Changes to a minibinder against an AMP-binding enzyme

The target, from an AMP-binding enzyme of Bradyrhizobium septentrionale: MLLRHPAIAACAIYPLPSELGEDEVAAAVQLRPGHALEAIDVVKHCEGQIAHFAIPRFVRIVTEMPLTENGKIRKVVLRDAGMTADIWDREAAGYKPRR

The starting binder, 94 residues long: GNPPLSDKEIYDLLVIGMSLALQWYFRAKGASEKEKRKIFEEIAKEAKRKNPNLTAEFEPDDDDEDEDENSYRITFIYREGDGEPYEFIFEIDL

In silico complex, binder last:
């Protein structure tokens, strides 16, 4: 019974190599239609909840996740897309966490 | 039926789930499968402490024809009484 009750949010957490070759944390977030979310707001809220090193460097807010036939997120598609134009990079944006 | 969660409530639950999923991500790197599940059990207890209506489920991704696939799913489920569940799904690639 696929798609009988869609989740309120679907997220992928995966490593994405930086220009220097070190893996950084990436998050892709999809909310059910009708809800708004900005990448910077994800980071700001995480700042108060988790350690600084655990906060994702790369955040994408997506309207549709790439899915398998079984409804699983195709994370390889997200990784192969790499640093797309729609990805928010905390370091490129000049965001400085308070700690 | 039951009134729907507000946008603020949904956002607050998403942040709880995200923070716990990220904690699992960093602690699970290099861990045995047994340890990955034990770490999840700690995460699930923490979810319940943060919100008594919040439970969690853990699944390894069993599409494992490739031995290098380290994919997992953590689902946080918010439910008040007999109301409809709100699911927050985190698919995690180590």
């Amino acid at each position: 019974m696929l798609l009988r009750h869609p989740a309120i949010a679907a997220c992928a957490i995966y490593p994405l190599p930086s220009e220097l070759g070190e893996d950084e944390v990436a998050a892709a977030v999809q909310l059910r239609p009708g809800h708004a979310l900005e990448a910077i707001d994800v980071v700001k809220h995480c700042e108060g909840q988790i350690a600084h090193f655990a906060i994702p460097r790369f955040v994408r807010i997506v309207t549709e996740m790439p899915l398998t036939e079984n409804g699983k997120i195709r994370k390889v598609v997200l990784r192969d897309a790499g640093m797309t134009a729609d990805i928010w990079d905390r370091e490129a944006a000049g965001y400085k966490p308070r700690r | 039926g039951n009134p729907p969660l507000s946008d603020k409530e949904i956002y607050d639950l998403l942040v709880i789930g995200m923070s716990l999923a990220l904690q699992w991500y960093f602690r699970a790197k290099g861990a045995s499968e047994k340890e990955k599940r034990k770490i999840f059990e700690e995460i699930a207890k923490e979810a319940k402490r943060k919100n008594p209506n919040l439970t969690a489920e853990f699944e390894p991704d069993d599409d494992d024809e490739d031995e290098d696939e380290n994919s997992y799913r953590i689902t946080f489920i918010y439910r008040e009484g007999d109301g409809e569940p709100y699911e927050f799904i985190f698919e995690i690639d180590l």

The site had two main parts. The binder's third strand, from Glu87 to Asp93, paired backbone to backbone with target residues Ile8 to Ile13, and its acidic side chains reached target Lys75 and Arg79. Alongside it, the binder's first helix lay across a largely hydrophobic surface that included target Ile13, Val25, Leu37, Ile50 and Phe53. All structures and binding effects described here were computed, not measured in a laboratory.

Variant 1. Changing binder Tyr11 to Asn and Ile89 to Leu left computed binding about the same. On the helix, position 11 traded packing against target Leu37 for a hydrogen bond to the target Ala36 backbone. Leu89 preserved the strand pairing while its side chain shifted from target Ala7 to Ala10. The starting design remained the running best.

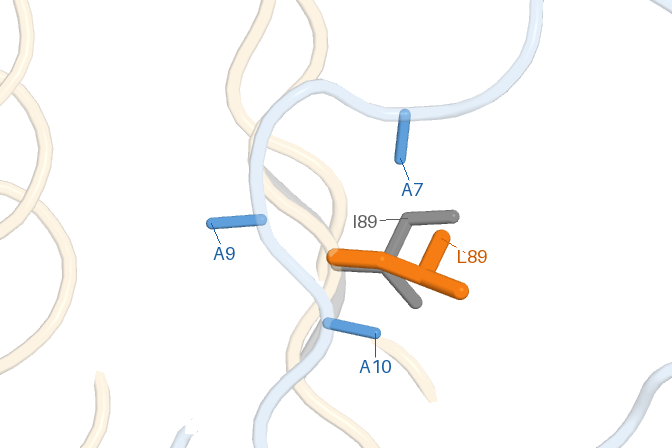
Binder Ile89 to Leu, with the old side chain gray, the new one orange, and target Ala7, Ala9 and Ala10 blue. The close-ups each come from a single predicted structure, whose polar contacts are dashed; the text counts only contacts that most of the models share.

Variant 2. Ile10 to Leu, Ala21 to Met, Glu87 to Asp and Ile89 to Val together made little predicted difference. Leu10 reached target Leu31 and His35, and Asp87 formed a salt bridge with target Arg4. Met21 settled against target Ile13 as binder Met18 and Leu22 left it, so gains may have offset losses.

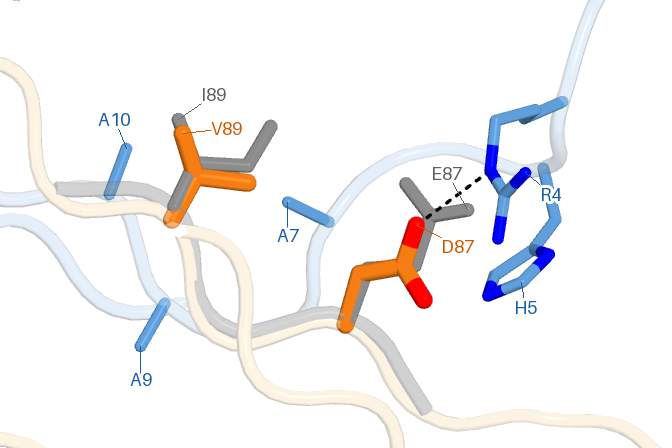
Binder Glu87 to Asp and Ile89 to Val, near target Arg4, Ala7 and Ala9.

Variant 3. Leu22 to Tyr with Tyr86 to Leu was predicted to impair binding. Leu22 had sat among target Ile13, Ile50 and Pro56, whereas the tyrosine lay against target Val25 and Ala54. Position 86 only grazed the target either way, so the likelier cause was a ring that fitted the leucine's hydrophobic niche poorly.

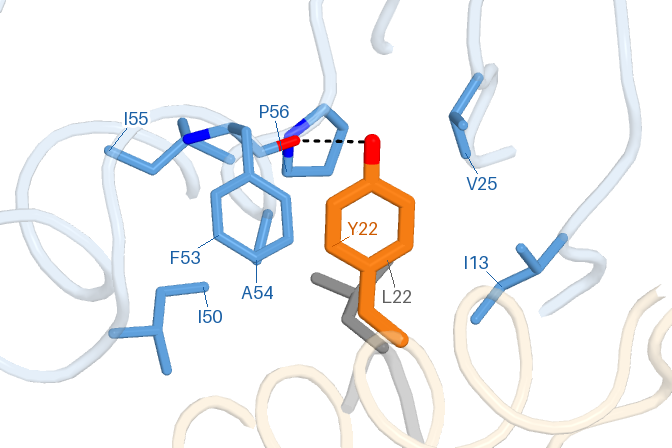
Binder Leu22 to Tyr, among target Ile13, Val25, Ile50, Ala54 and Pro56.

Variant 4. With Ala21 to Glu, Arg73 to Asn, Tyr86 to Trp and Glu91 to Met, computed binding went down sharply. Met91 kept the strand pairing but lost the glutamate's hydrogen bond to the target Ile73 backbone and its salt bridge with target Lys75. Glu21 put a charge near hydrophobic target Ile13, which lost contact with binder Met18 and Tyr25. Either change could have contributed.

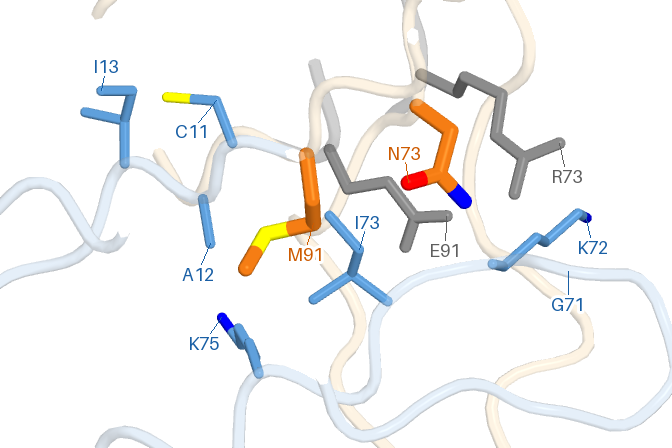
Binder Glu91 to Met and Arg73 to Asn, near target Lys72, Ile73 and Lys75.

Variant 5. Ile89 to Val with Leu94 to Ile was predicted to bind about as well as the running best. Valine no longer reached target Ala7 but retained both backbone hydrogen bonds, to target Ala9 and Cys11, which probably mattered more. The terminal position 94 had little contact to lose.

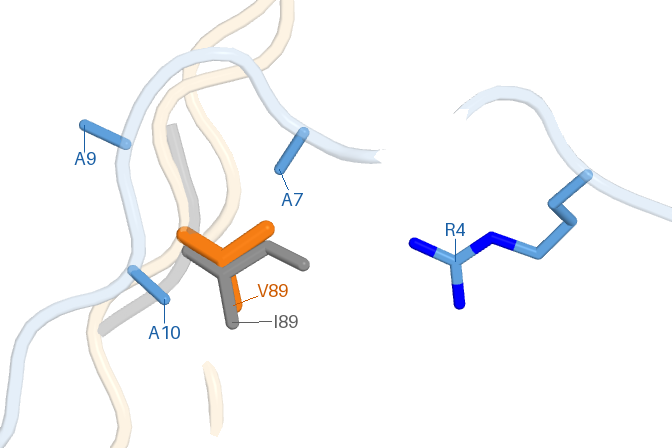
Binder Ile89 to Val, beside target Ala7, Ala9 and Ala10.

Variant 6. Pro85 to Asp, Phe88 to Trp, Phe90 to Met and Asp93 to Glu gave a design predicted to bind worse. These positions kept their contacts, with Trp88 adding target Ala9 and Glu93 adding target Pro15. Binder Glu87 loosened from target Ala7 and Ala9, but the contacts offered no clear explanation for the decline.

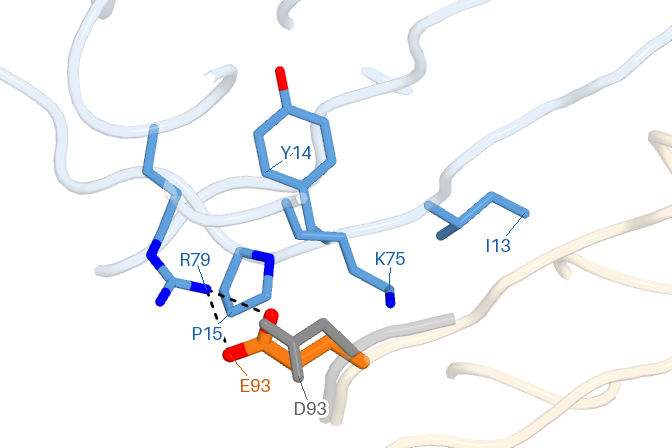
Binder Asp93 to Glu, near target Tyr14, Pro15, Lys75 and Arg79.

Variant 7. Asp62 to Asn and Asp63 to Glu left predicted binding essentially unchanged. Both lay in a binder loop at the edge of the site. Asp63 had only brushed target Lys72, and neither replacement made a lasting contact.

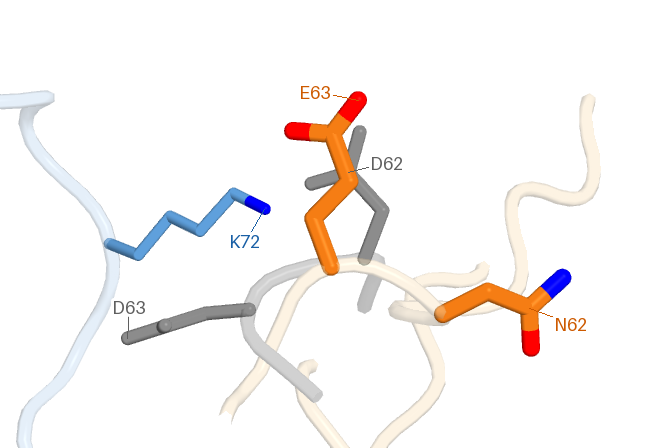
Binder Asp62 to Asn and Asp63 to Glu, with target Lys72.

Variant 8. After Val15 to Leu and Glu87 to Pro, computed binding stayed about level. Leu15 added packing against target Val42 and a hydrogen bond from its backbone to target His45. Proline, which has no backbone NH, lost the strand hydrogen bond to target Ala9. The two effects may have cancelled.

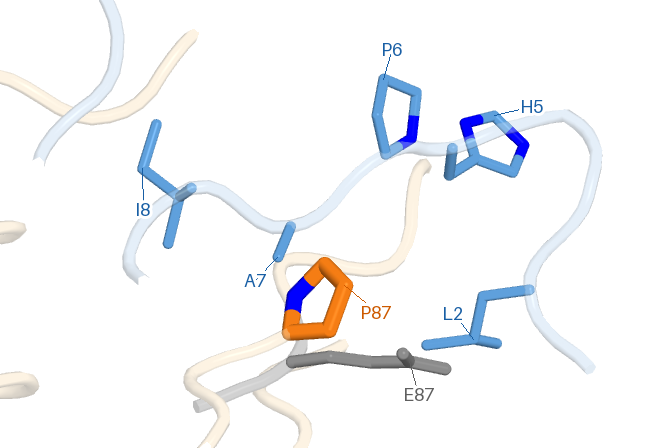
Binder Glu87 to Pro, near target His5, Ala7 and Ile8.

Variant 9. Asp61 to Tyr with Tyr86 to Phe had no appreciable predicted effect. In the loop, Tyr61 exchanged a salt bridge with target Lys72 for a hydrogen bond to target Lys75, perhaps a roughly even trade. Phe86 rested more firmly against target Ile8.

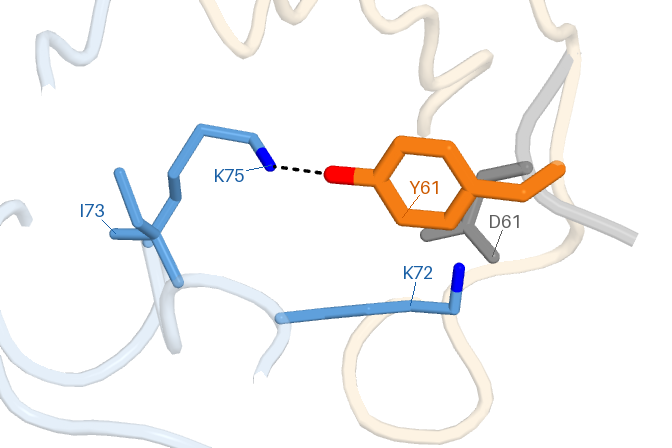
Binder Asp61 to Tyr, near target Lys72, Ile73 and Lys75.

Variant 10. Ile10 to Thr, Tyr11 to Asn, Ser71 to Trp and Phe90 to Leu were predicted to leave binding much as it was. The start of the helix swapped hydrophobic contacts for hydrogen bonds to target Arg32 and His35, suggesting that this rim accepted polar side chains. On the second strand, Trp71 leaned on target Lys75 in place of a hydrogen bond, while Leu90 still covered target Cys11.

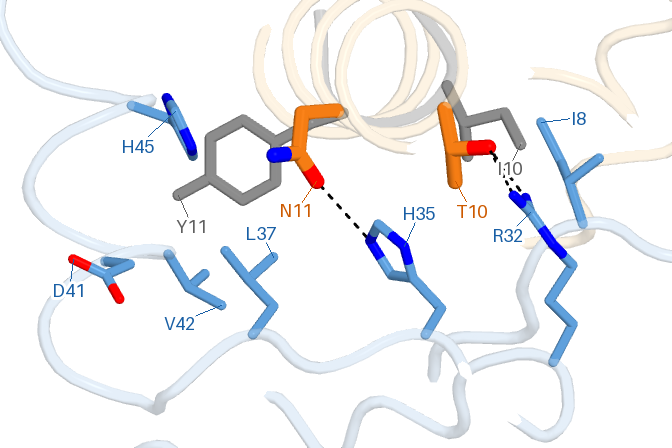
Binder Ile10 to Thr and Tyr11 to Asn, near target Ile8, Arg32, His35 and Leu37.

Variant 11. With Phe26 to His and Ile89 to Ala, computed binding went down. His26 gave up target Val25 and Phe53 and hydrogen-bonded to the target Ala54 backbone. Ala89 lost its contact with target Ala7 and, unlike leucine or valine, the backbone bond to target Ala9. Weaker strand pairing, or a polar ring beside a hydrophobic patch, could have been responsible.

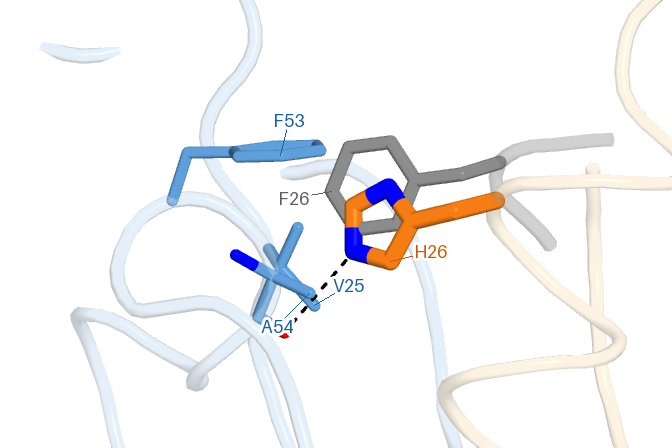
Binder Phe26 to His, beside target Val25, Phe53 and Ala54.

Variant 12. Leu14 to Asn and Leu22 to Asn were predicted to impair binding severely. The binder could not be placed reliably on the target, so there were no new contacts to read. Leu14 had lightly touched target Ala9, Cys11, Val29, Leu31 and Leu37, and Leu22 had occupied the niche by target Ile50. Burying polar amides against such surfaces was probably costly.

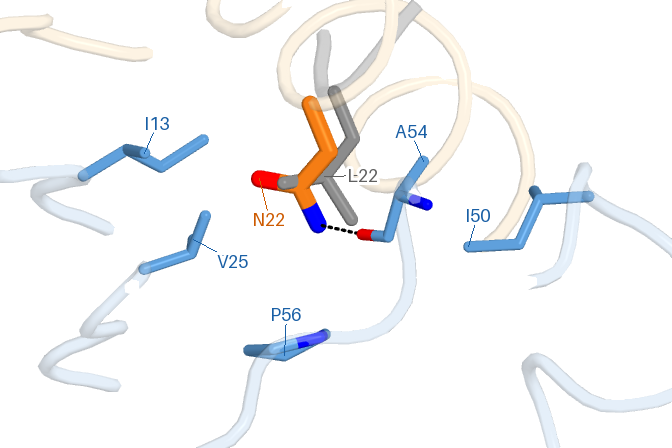
Binder Leu22 to Asn, with target Ile13, Ile50 and Pro56.

Variant 13. Asn2 to Pro, Glu65 to Asp, Glu91 to Asp and Asp93 to Leu were predicted to improve binding, and all four passed into the new running best. Asp91 kept the hydrogen bond to the target Ile73 backbone, though not the salt bridge with target Lys75. Leu93 gave up the salt bridge with target Arg79 and lay against target Pro15 as well as Tyr14 and Lys75. Loop positions 2 and 65 made no stable contact, so hydrophobic packing at 93 was a plausible source of the gain, although it was not isolated.

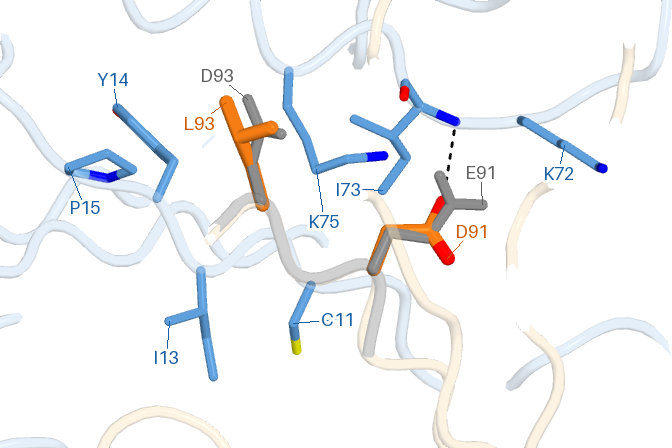
Binder Glu91 to Asp and Asp93 to Leu, near target Tyr14, Pro15, Ile73 and Lys75.

Variant 14. Leu14 to Gly with Val15 to Leu was predicted to bind worse than the new running best. Leu15 touched target His45 and Gln49, but Gly14 offered the target nothing, and binder Ile10 and Met18 lost packing. Since Leu15 had been tolerated in variant 8, the likelier culprit was glycine, which removed a hydrophobic side chain and tends to destabilize helices.

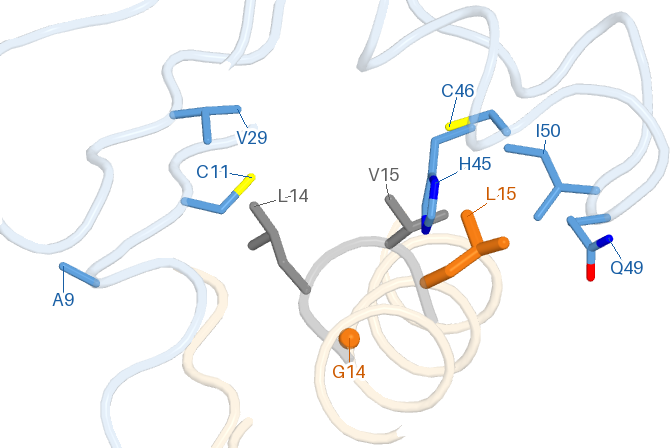
Binder Leu14 to Gly and Val15 to Leu, near target Cys11, Val29, His45 and Gln49.

Variant 15. Asp7 to Met and Phe90 to Gly hardly moved computed binding. Met7 replaced a hydrogen bond to target His35 with packing, and Gly90 nearly lost touch with target Cys11. New contacts along the strand, including a salt bridge from binder Asp91 to target Lys75, may have compensated. Neither change was kept.

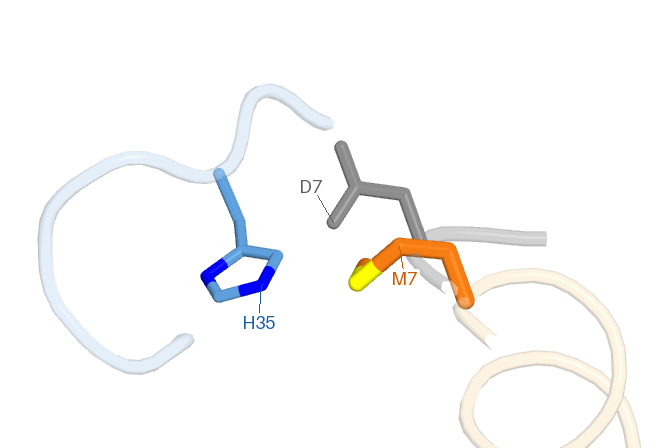
Binder Asp7 to Met, beside target His35.

Variant 16. With Tyr11 to Glu and Val15 to Leu, computed binding went up, and both were carried forward. Tyr11 had by now only skimmed target Leu37, whereas Glu11 packed against it and hydrogen-bonded to the target Ala36 backbone. Leu15 spanned target Leu37, Val42 and His45, and binder Leu14 settled onto target Ala9, Cys11 and Val29. The helix seemed better seated, perhaps through the combination, since earlier variants with Leu15 had brought no gain.

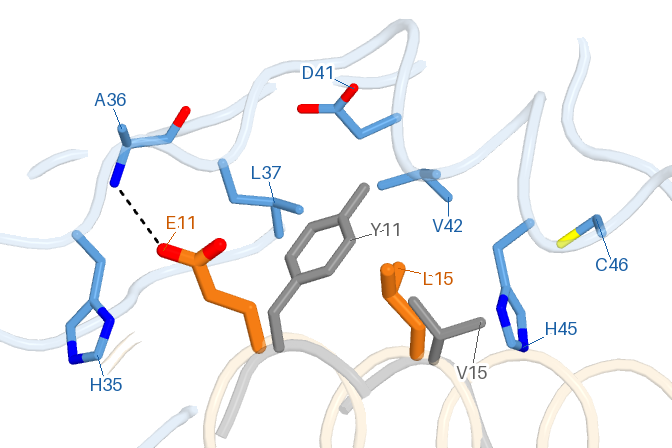
Binder Tyr11 to Glu and Val15 to Leu, near target Ala36, Leu37, Val42 and His45.

Variant 17. Phe26 to Ala with Asp63 to Thr was predicted to bind better and became the running best. Ala26 retained target Phe53 but no longer reached target Val25 or Ala54, while Thr63 merely brushed target Asn70 and Lys72. Binder Glu11 picked up target His35. These contacts did not readily explain the gain, though a smaller residue at 26 may have eased the fit of the helix.

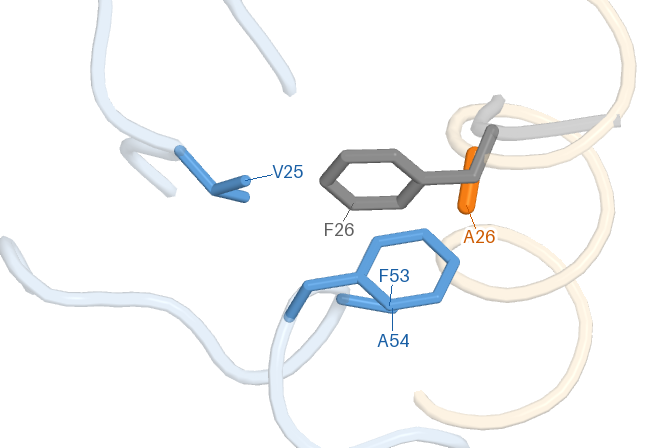
Binder Phe26 to Ala, beside target Val25, Phe53 and Ala54.

The overall best design combined the changes from variants 13, 16 and 17. It was predicted to bind far better than the start, with a confidently modelled interface.

Its sequence: GPPPLSDKEIEDLLLIGMSLALQWYARAKGASEKEKRKIFEEIAKEAKRKNPNLTAEFEPDDTDDDEDENSYRITFIYREGDGEPYEFIFDILL

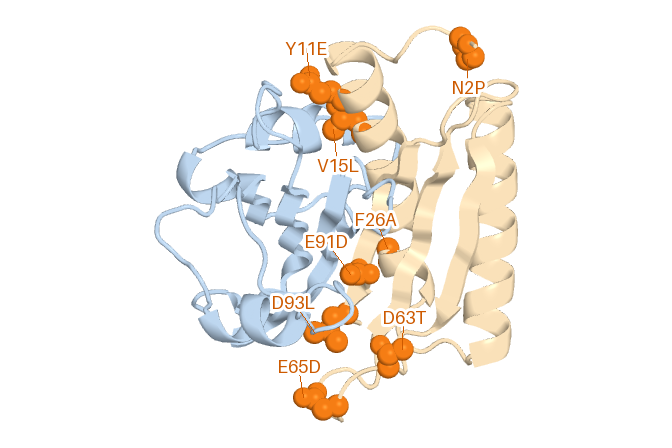
The final complex, with the target pale blue, the binder pale orange, and side chains that differ from the start as orange spheres.

Taken together, the predictions favored a binder that paired a strand with target Ile8 to Ile13 through positions 87, 89, 91 and 93. Isoleucine, leucine or valine at 89 preserved that pairing. The favored strand had an acidic side chain at 91, hydrogen-bonded to the target Ile73 backbone, and leucine at 93 against target Tyr14 and Pro15. The original salt bridges at those two positions appeared dispensable.

On the helix, the predictions favored leucines at 14, 15 and 22, supported by Met18 and Tyr25, with glutamate at 11 on the rim and only alanine needed at 26. They argued against asparagine or glycine at 14, asparagine or tyrosine at 22, and, less clearly, glutamate at 21, histidine at 26, alanine at 89 and methionine at 91. Every variant combined changes, so each of these preferences remained an inference.